# Fitting an antibody Fv to a DUF2190 family protein

The site on this DUF2190 family protein from Negativicutes posed an awkward chemical problem. Much of it consisted of alanine, glycine, serine and threonine, which offer little hydrophobic surface to bury. A binder had to fit these small residues while finding partners for backbone groups and acidic side chains that would otherwise interact with water.

Target sequence: MATAKYIQRGETIDYTPQNDTGYLEVVPLASCIGVATEAIEKGKTGAVSLVGVYELPAATGLAIDVGDAVYWSKSDSCINKTAASNTPAGIAVAAKAEAGTTVLVKIG

Starting Fv: VH: QVQLVQSGAEVKKPGSSVKVSCKASGYTFTSYPIHWVRQAPGQGLEWIGVIVPYDDYIAYNQKFKGRATITADKSTSTAYMELSSLRSEDTAVYYCARLSYNEDDGYQAMDVWGQGTLVTVSS VL: QIQLTQSPSSLSASVGDRVTITCSASSSINSIYWYQQKPGKAPKAWIYKTSILASGVPSRFSGSGSGTDYTLTISSLQPEDFATYYCQQRPYLIATFGGGTKVEIK

Predicted complex (target, then binder):
Amino acid sequence: MATAKYIQRGETIDYTPQNDTGYLEVVPLASCIGVATEAIEKGKTGAVSLVGVYELPAATGLAIDVGDAVYWSKSDSCINKTAASNTPAGIAVAAKAEAGTTVLVKIG
Amino acid sequence: QVQLVQSGAEVKKPGSSVKVSCKASGYTFTSYPIHWVRQAPGQGLEWIGVIVPYDDYIAYNQKFKGRATITADKSTSTAYMELSSLRSEDTAVYYCARLSYNEDDGYQAMDVWGQGTLVTVSS
Amino acid sequence: QIQLTQSPSSLSASVGDRVTITCSASSSINSIYWYQQKPGKAPKAWIYKTSILASGVPSRFSGSGSGTDYTLTISSLQPEDFATYYCQQRPYLIATFGGGTKVEIK
Repeated sequence: MATAKYIQRGETIDYTPQNDTGYLEVVPLASCIGVATEAIEKGKTGAVSLVGVYELPAATGLAIDVGDAVYWSKSDSCINKTAASNTPAGIAVAAKAEAGTTVLVKIG
Repeated sequence: QVQLVQSGAEVKKPGSSVKVSCKASGYTFTSYPIHWVRQAPGQGLEWIGVIVPYDDYIAYNQKFKGRATITADKSTSTAYMELSSLRSEDTAVYYCARLSYNEDDGYQAMDVWGQGTLVTVSS
Repeated sequence: QIQLTQSPSSLSASVGDRVTITCSASSSINSIYWYQQKPGKAPKAWIYKTSILASGVPSRFSGSGSGTDYTLTISSLQPEDFATYYCQQRPYLIATFGGGTKVEIK
């Protein structure tokens, strides 16, 4: 029977970006997003958080309710509510008015 | 109907300023960003900047920083773009455009444009 | 800041020809938008997120690409397709346009 080996708590991972990544920049991964906890030069390894509540850019003209599943649009560099072609980001933990430019997202 | 209606054509001398207006109707003005884009005769589109009227977030193309001033008046649903220290190369049609969100397909685009305002700078 | 280079800057083609316009970014980007502009008119949104056609755009138009290289293709050029086409890259609330490609019908 295959067994698991404990490595770490899993709140932060090591990540090596293909482009310079700024402090608190959203890092889209295959099925989730992270947030860089430090500036990371292209090709260097740095820390990316997979947990927490972050204030993230969000699509204008879109109201978001508490508990909504939200997604990161790589092409628009913001949060929206459309799953197709976007990366799952987590859930909204506060309401965003239609006019708002940011939303509070629990990632992870 | 969603509309953006711009102020009329202007003729200006070098060194002066111009202020173009963009009046929005048919939607909640504060809910959507207004972008400003210009086009010199025979040339391509050039982005000037954006305002989000809800919270007065403003960003400029670095080329125009220090010369362009974008504002909005929520009470009249009108955005403004002022360009100072005008030169002959500032002769262009100036457009405002609304950044809209399509919830079904999850995209944003400049899909509502004003009719354009010709600004001519000549001595 | 990303630069977008469109190629060719202009072209002439016959009705029925397949036309391909390219948009190259100075570094890798995630998507682009296309606008059509006819003389004396404001631009119209034409293709969203690389490949999604705007409402009313004929199916002879298509978009594709990834990384630094993006294309707009007209499978069979029609007289009404005479226009200038612009690509656009738009990270959150910031925009950059390509230089445009003018399509002329012979």

Numbering is sequential along each chain, not by an antibody scheme. Binder residues are marked VH or VL, and unmarked residues belong to the target. All structures and changes in binding came from computation, not measurement. Each mutant was made from, and compared with, the baseline, meaning the best design up to that point.

## 1. VL P91Y/Y92M

In CDR-L3, VL P91 grazed target D76 and S77. VL Y92 lay against P57, A58, S77 and C78 and hydrogen-bonded to the backbones of A58 and T101. The mutant came out far behind in the prediction and could not be placed reliably. Losing the ring at VL 92, or the proline's restraint on the loop, may have been responsible.

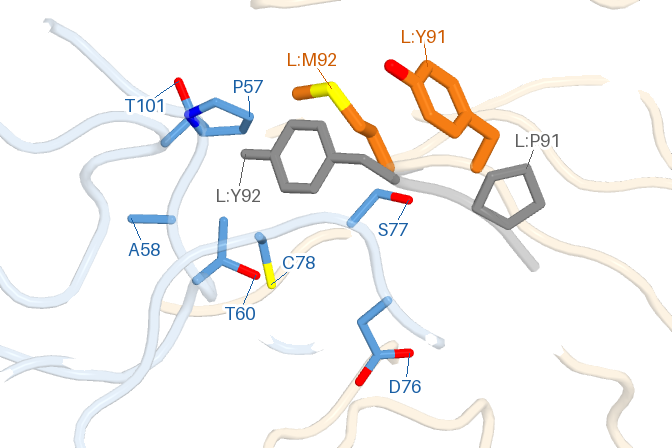
VL P91Y/Y92M near target P57, A58 and S77, with old side chains gray, new ones orange and target residues blue. Throughout, dashed lines are the polar contacts of just the one model drawn; only those that persist from model to model count as bonds in the text.

## 2. VH S31N

VH S31, in CDR-H1, made a backbone-to-backbone hydrogen bond with target G61, hydrogen-bonded to E98 and touched A99. Asparagine was predicted to be tolerated, and the baseline stayed. The hydrogen bonds survived while the A99 contact went, suggesting that either small polar residue could serve.

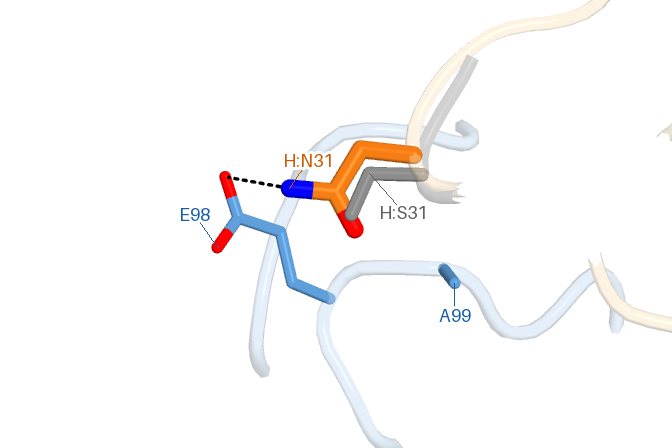
VH S31N beside target E98 and A99.

## 3. VL Y92G

This edit removed the side chain that covered target P57, A58, S77 and C78. Computed binding went down sharply, with no dependable model of the complex. Glycine probably both emptied that patch and loosened the loop.

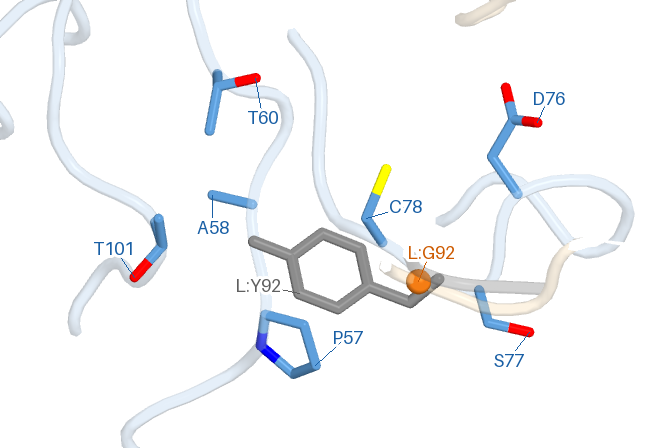
VL Y92G beside target P57, A58 and C78.

## 4. VL Y92T

Threonine replaced the same tyrosine, which had reached the backbones of target A58 and T101. The mutant was predicted to bind far worse, and its placement was uncertain. A short side chain that branches close to the backbone may have suited this loop poorly.

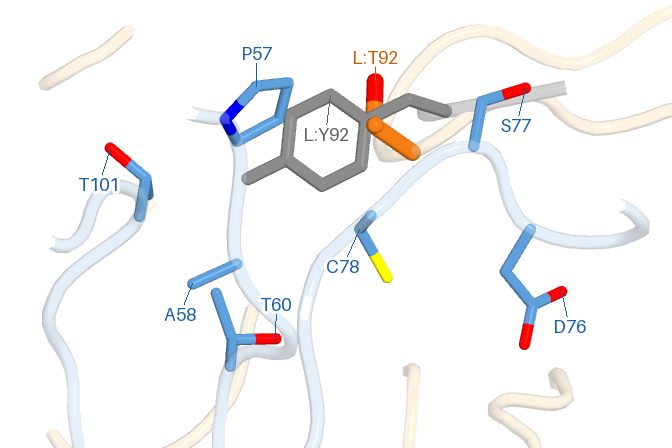
VL Y92T near target A58, C78 and T101.

## 5. VH S31M

Methionine took the place of the serine that bonded to target G61 and E98. Computed binding hardly moved, and the edit was not kept. Methionine touched both residues without hydrogen-bonding, and the bond from VH Y101 to T82 also disappeared. Either those bonds were worth little or the packing made up for them.

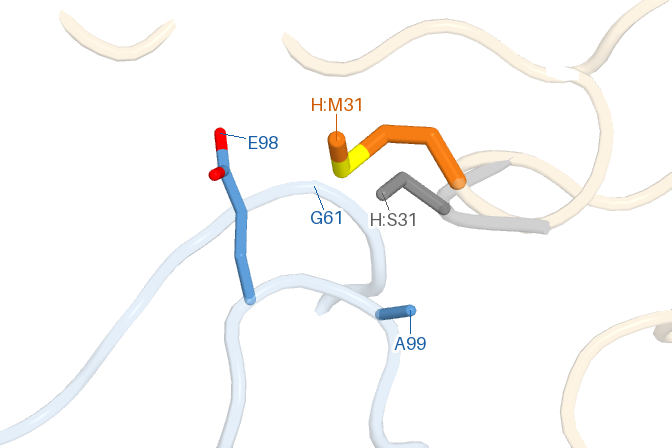
VH S31M beside target G61, E98 and A99.

## 6. VL R90H/Y92G

VL R90 formed a salt bridge with target D76, while VL Y92 covered the patch around P57. The pair scored far below the baseline in the prediction and gave no trustworthy pose. Histidine is shorter than arginine and mostly uncharged, but the glycine edit alone had already been very damaging, so histidine's cost remained unknown.

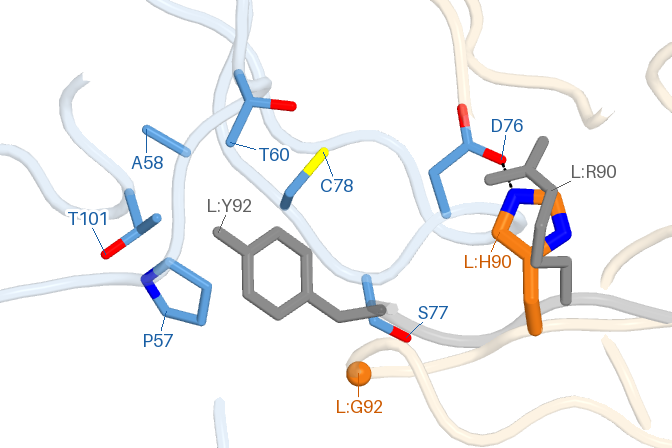
VL R90H/Y92G near target P57, D76 and C78.

## 7. VH Y54D/VL N30T

VH Y54, in CDR-H2, rested on target A99 and G100. VL N30, in CDR-L1, touched K74 and hydrogen-bonded to its backbone. The combination was predicted to be severely damaging, and its contacts could not be read with confidence. Trading a ring for a carboxylate against small nonpolar residues was a plausible cause, although neither edit was tested alone.

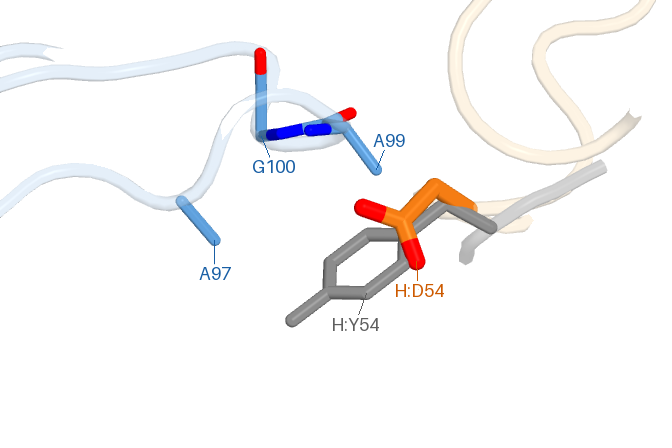
VH Y54D laid onto the earlier design's pose, near target A97, A99 and G100.

## 8. VH E103M

In CDR-H3, VH E103 leaned on target L62 and bonded to T82 through its own backbone. The mutant came out level in the prediction and was set aside. Methionine preserved both interactions, so the charge seemed to matter little.

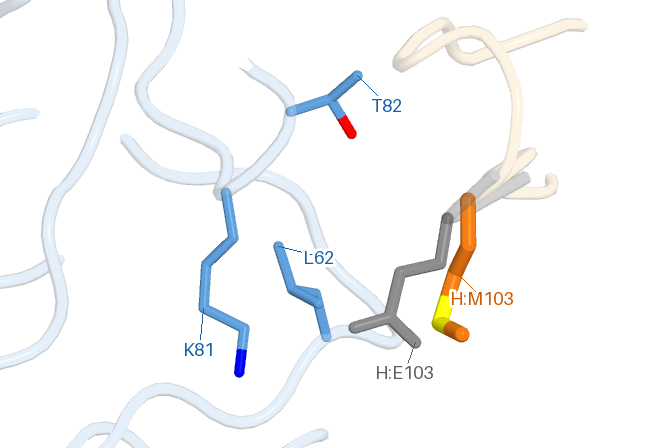
VH E103M beside target L62, K81 and T82.

## 9. VH Y101L/Q108H

VH Y101 contacted target A59, L62 and N80 and hydrogen-bonded to T82. VH Q108 touched A59 and bonded to T60 and, through its backbone, D76. The mutant was predicted to bind worse.

Histidine kept glutamine's contacts and added hydrogen bonds to D76 and the T60 backbone, but leucine only skimmed the stretch from A59 to L62. VH S31 also lost its bond to E98, and VH E103 its contact with L62. The missing ring looked the likelier cause, though the edits were not separated.

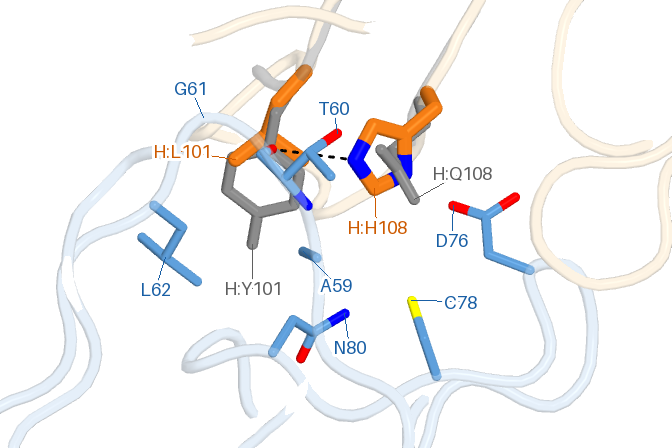
VH Y101L/Q108H near target A59, T60, L62 and D76.

## 10. VL Y92N

Asparagine replaced the tyrosine lying across target P57, A58, S77 and C78. Predicted binding was about unchanged, and the baseline stood. The tyrosine's contacts vanished, and a backbone-to-backbone hydrogen bond with D76 appeared. A ring was therefore not essential. Perhaps asparagine supported a compensating loop shape that glycine and threonine did not.

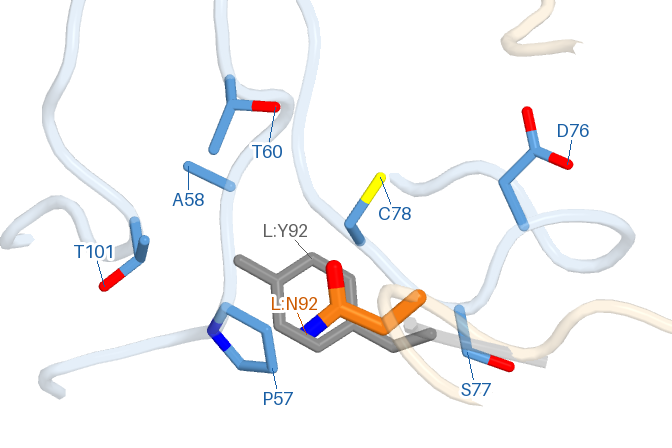
VL Y92N beside target P57, D76 and C78.

## 11. VH Y101A/VL N30P

These edits removed the ring against target A59, L62 and N80 and the amide beside K74. Computed binding fell steeply, leaving no credible pose. Alanine could have left a gap and proline could have distorted CDR-L1, but their shares could not be told apart.

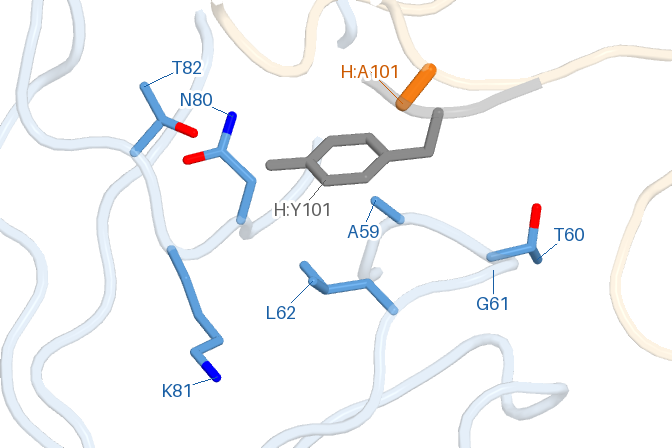
VH Y101A near target A59, L62 and N80.

## 12. VL P91D/Y92F

VL P91 made only glancing contact with target D76 and S77, whereas VL Y92 both packed on the target and bonded to the A58 and T101 backbones. This mutant came out ahead in the prediction and became the baseline.

Phenylalanine sat against P57, A58, C78 and T101, and its backbone bonded to that of D76, as asparagine's had. Aspartate just brushed S77, and VH E103 lost contact with L62. Having ring packing and the backbone bond together may have explained the gain, but replacing the proline could also have contributed.

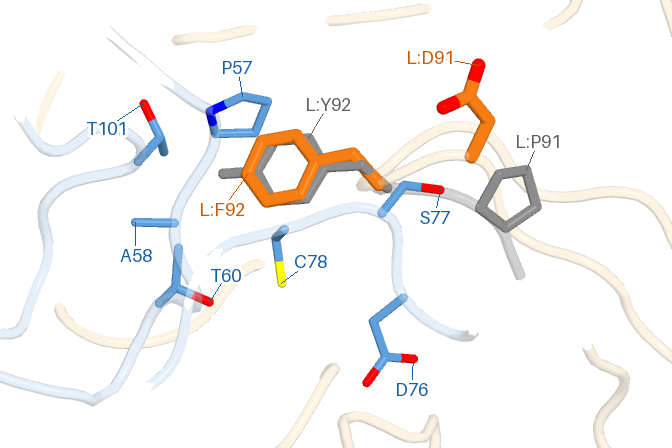
VL P91D/Y92F near target P57, D76, S77 and C78.

## 13. VL D91Y/F92V

VL D91 scarcely reached target S77, while VL F92 covered P57, A58, C78 and T101. The mutant was predicted to bind far worse than the new baseline and had no reliable placement. Valine branches like threonine, and tyrosine at VL 91 had also featured in mutant 1, so either could have disrupted the loop.

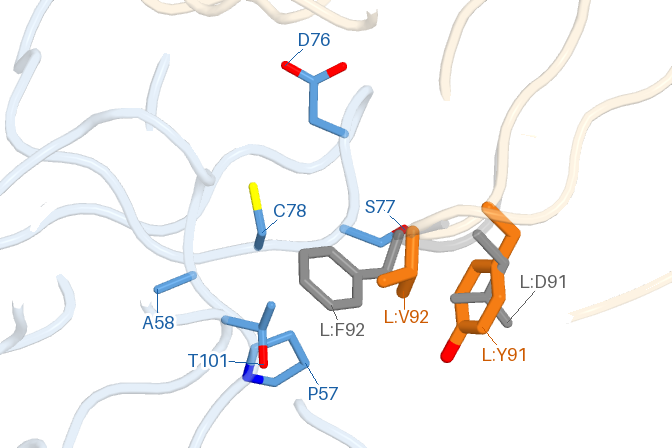
VL D91Y/F92V near target P57, A58 and S77.

## 14. VH D105S/VL N30Y

VH D105 lay at the fringe of the interface by target T82, and VL N30 now simply rested on K74. Computed binding held steady, so neither edit was kept. Tyrosine touched P28 as well as K74, and VL K49 gained a bond to the S85 backbone, but VH S31 lost its bond to E98. The gains and loss may have cancelled.

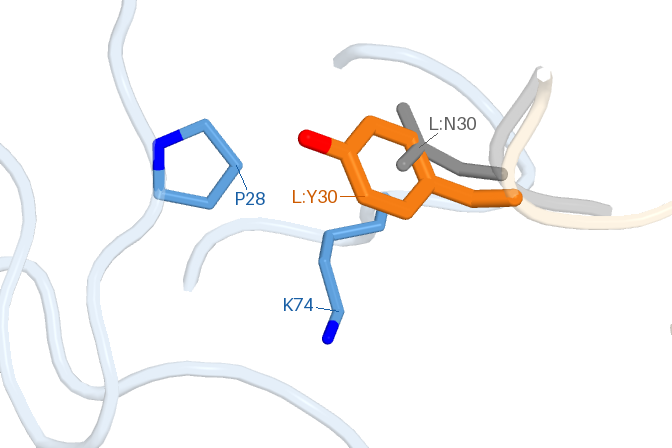
VL N30Y beside target P28 and K74.

## 15. VH S31N

On this baseline, VH S31 still hydrogen-bonded to target G61 and E98. Asparagine was again predicted to be neutral and was not retained. It kept the G61 backbone bond and touched E98 without bonding to it, another hint that the E98 hydrogen bond contributed little.

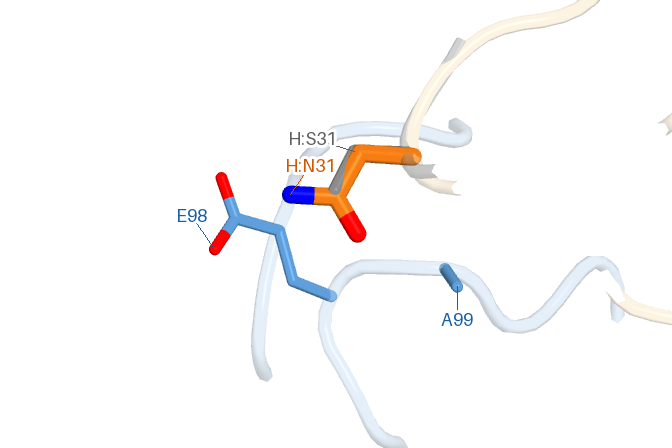
VH S31N near target E98 and A99.

## 16. VH S31K/VL N30Y

Lysine replaced the serine next to target G61 and E98, and tyrosine replaced the asparagine on K74. Computed binding went up, and both edits entered the baseline.

Lysine formed a salt bridge with E98 and lay against G61, keeping the backbone bond. Tyrosine spanned P28 and K74, and VH E103 regained L62. Charge pairing and broader packing probably helped, but neither edit was tried by itself.

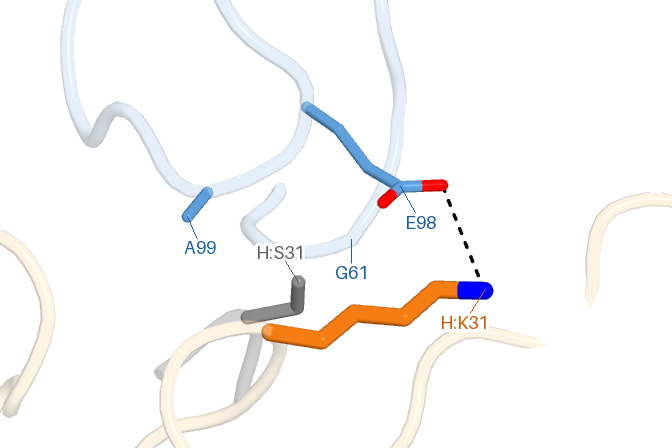
VH S31K beside target G61, E98 and A99.

## 17. VH K31N

This edit exchanged the lysine paired with target E98 for a neutral amide. The mutant scored about even with the baseline in the prediction, so lysine stayed. Asparagine held the G61 bond and the E98 contact without the salt bridge. The bridge alone thus seemed unlikely to explain the previous gain, whose source the contacts left unclear.

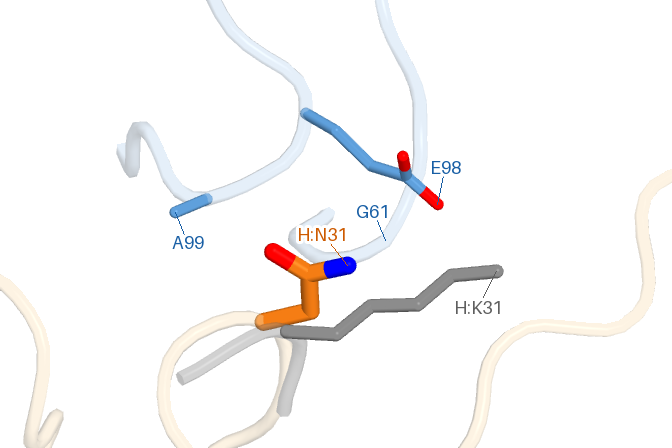
VH K31N beside target G61, E98 and A99.

## 18. VH Q108R

VH Q108 touched target A59, hydrogen-bonded to T60 and used its backbone to bond to D76. Arginine was predicted to be advantageous and was carried forward.

Yet it made no persistent contact with the target. Elsewhere, VH V52 gained packing against T60, VH Y57 against T101 and VH Y101 against G61, while VH K31 and VH Y32 let go of G61. The benefit appeared to be indirect, perhaps from a reshaped CDR-H3 that reseated the Fv.

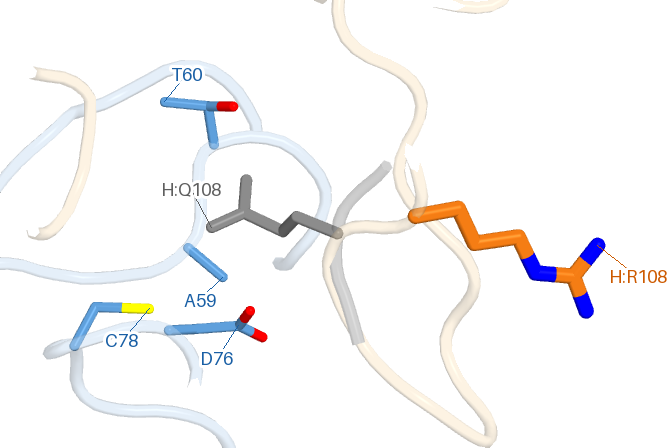
VH Q108R near target A59, T60, D76 and C78.

## The resulting design and what the predictions favored

Mutant 18 was the best design overall, carrying VH S31K/Q108R and VL N30Y/P91D/Y92F. It was predicted to bind far better than the starting Fv, with a confidently modelled interface.

Final Fv: VH: QVQLVQSGAEVKKPGSSVKVSCKASGYTFTKYPIHWVRQAPGQGLEWIGVIVPYDDYIAYNQKFKGRATITADKSTSTAYMELSSLRSEDTAVYYCARLSYNEDDGYRAMDVWGQGTLVTVSS VL: QIQLTQSPSSLSASVGDRVTITCSASSSIYSIYWYQQKPGKAPKAWIYKTSILASGVPSRFSGSGSGTDYTLTISSLQPEDFATYYCQQRDFLIATFGGGTKVEIK

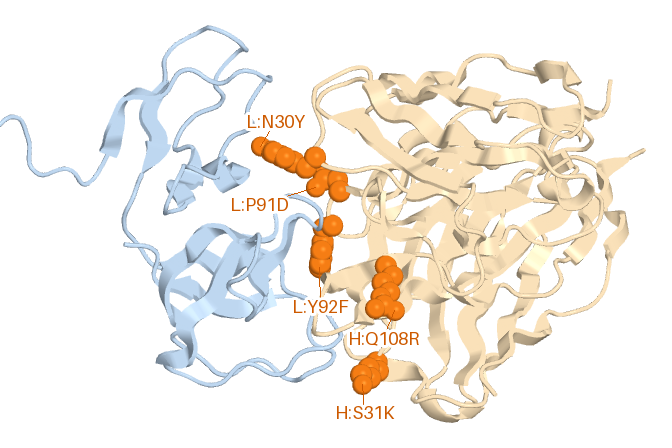
The whole final complex, with the target pale blue, the binder pale orange and side chains that differ from the start as orange spheres.

The predictions favored phenylalanine at VL 92, covering target P57, A58 and C78 with its backbone bonded to D76, together with aspartate at VL 91, which ended up bonded to S77. Target D76 was a polar hub, forming salt bridges with VL R90 and VL K49 in the final model.

Aromatic rings covered much of the remaining site. VH Y54 lay over A97, A99 and G100, VH Y57 on T101, VH Y101 on A59 and G61, VH Y107 against A59, D76 and C78, and VL Y30 on K74. Arginine was favored at VH 108 despite lacking a direct partner. VH 31 and VH 103 were permissive, with charge apparently optional at both.

The clearest things to avoid were glycine and threonine at VL 92, although asparagine was tolerated there. On the weaker evidence of paired edits, the predictions also disfavored tyrosine at VL 91 combined with methionine or valine at VL 92, and removing the rings at VH 54 or VH 101.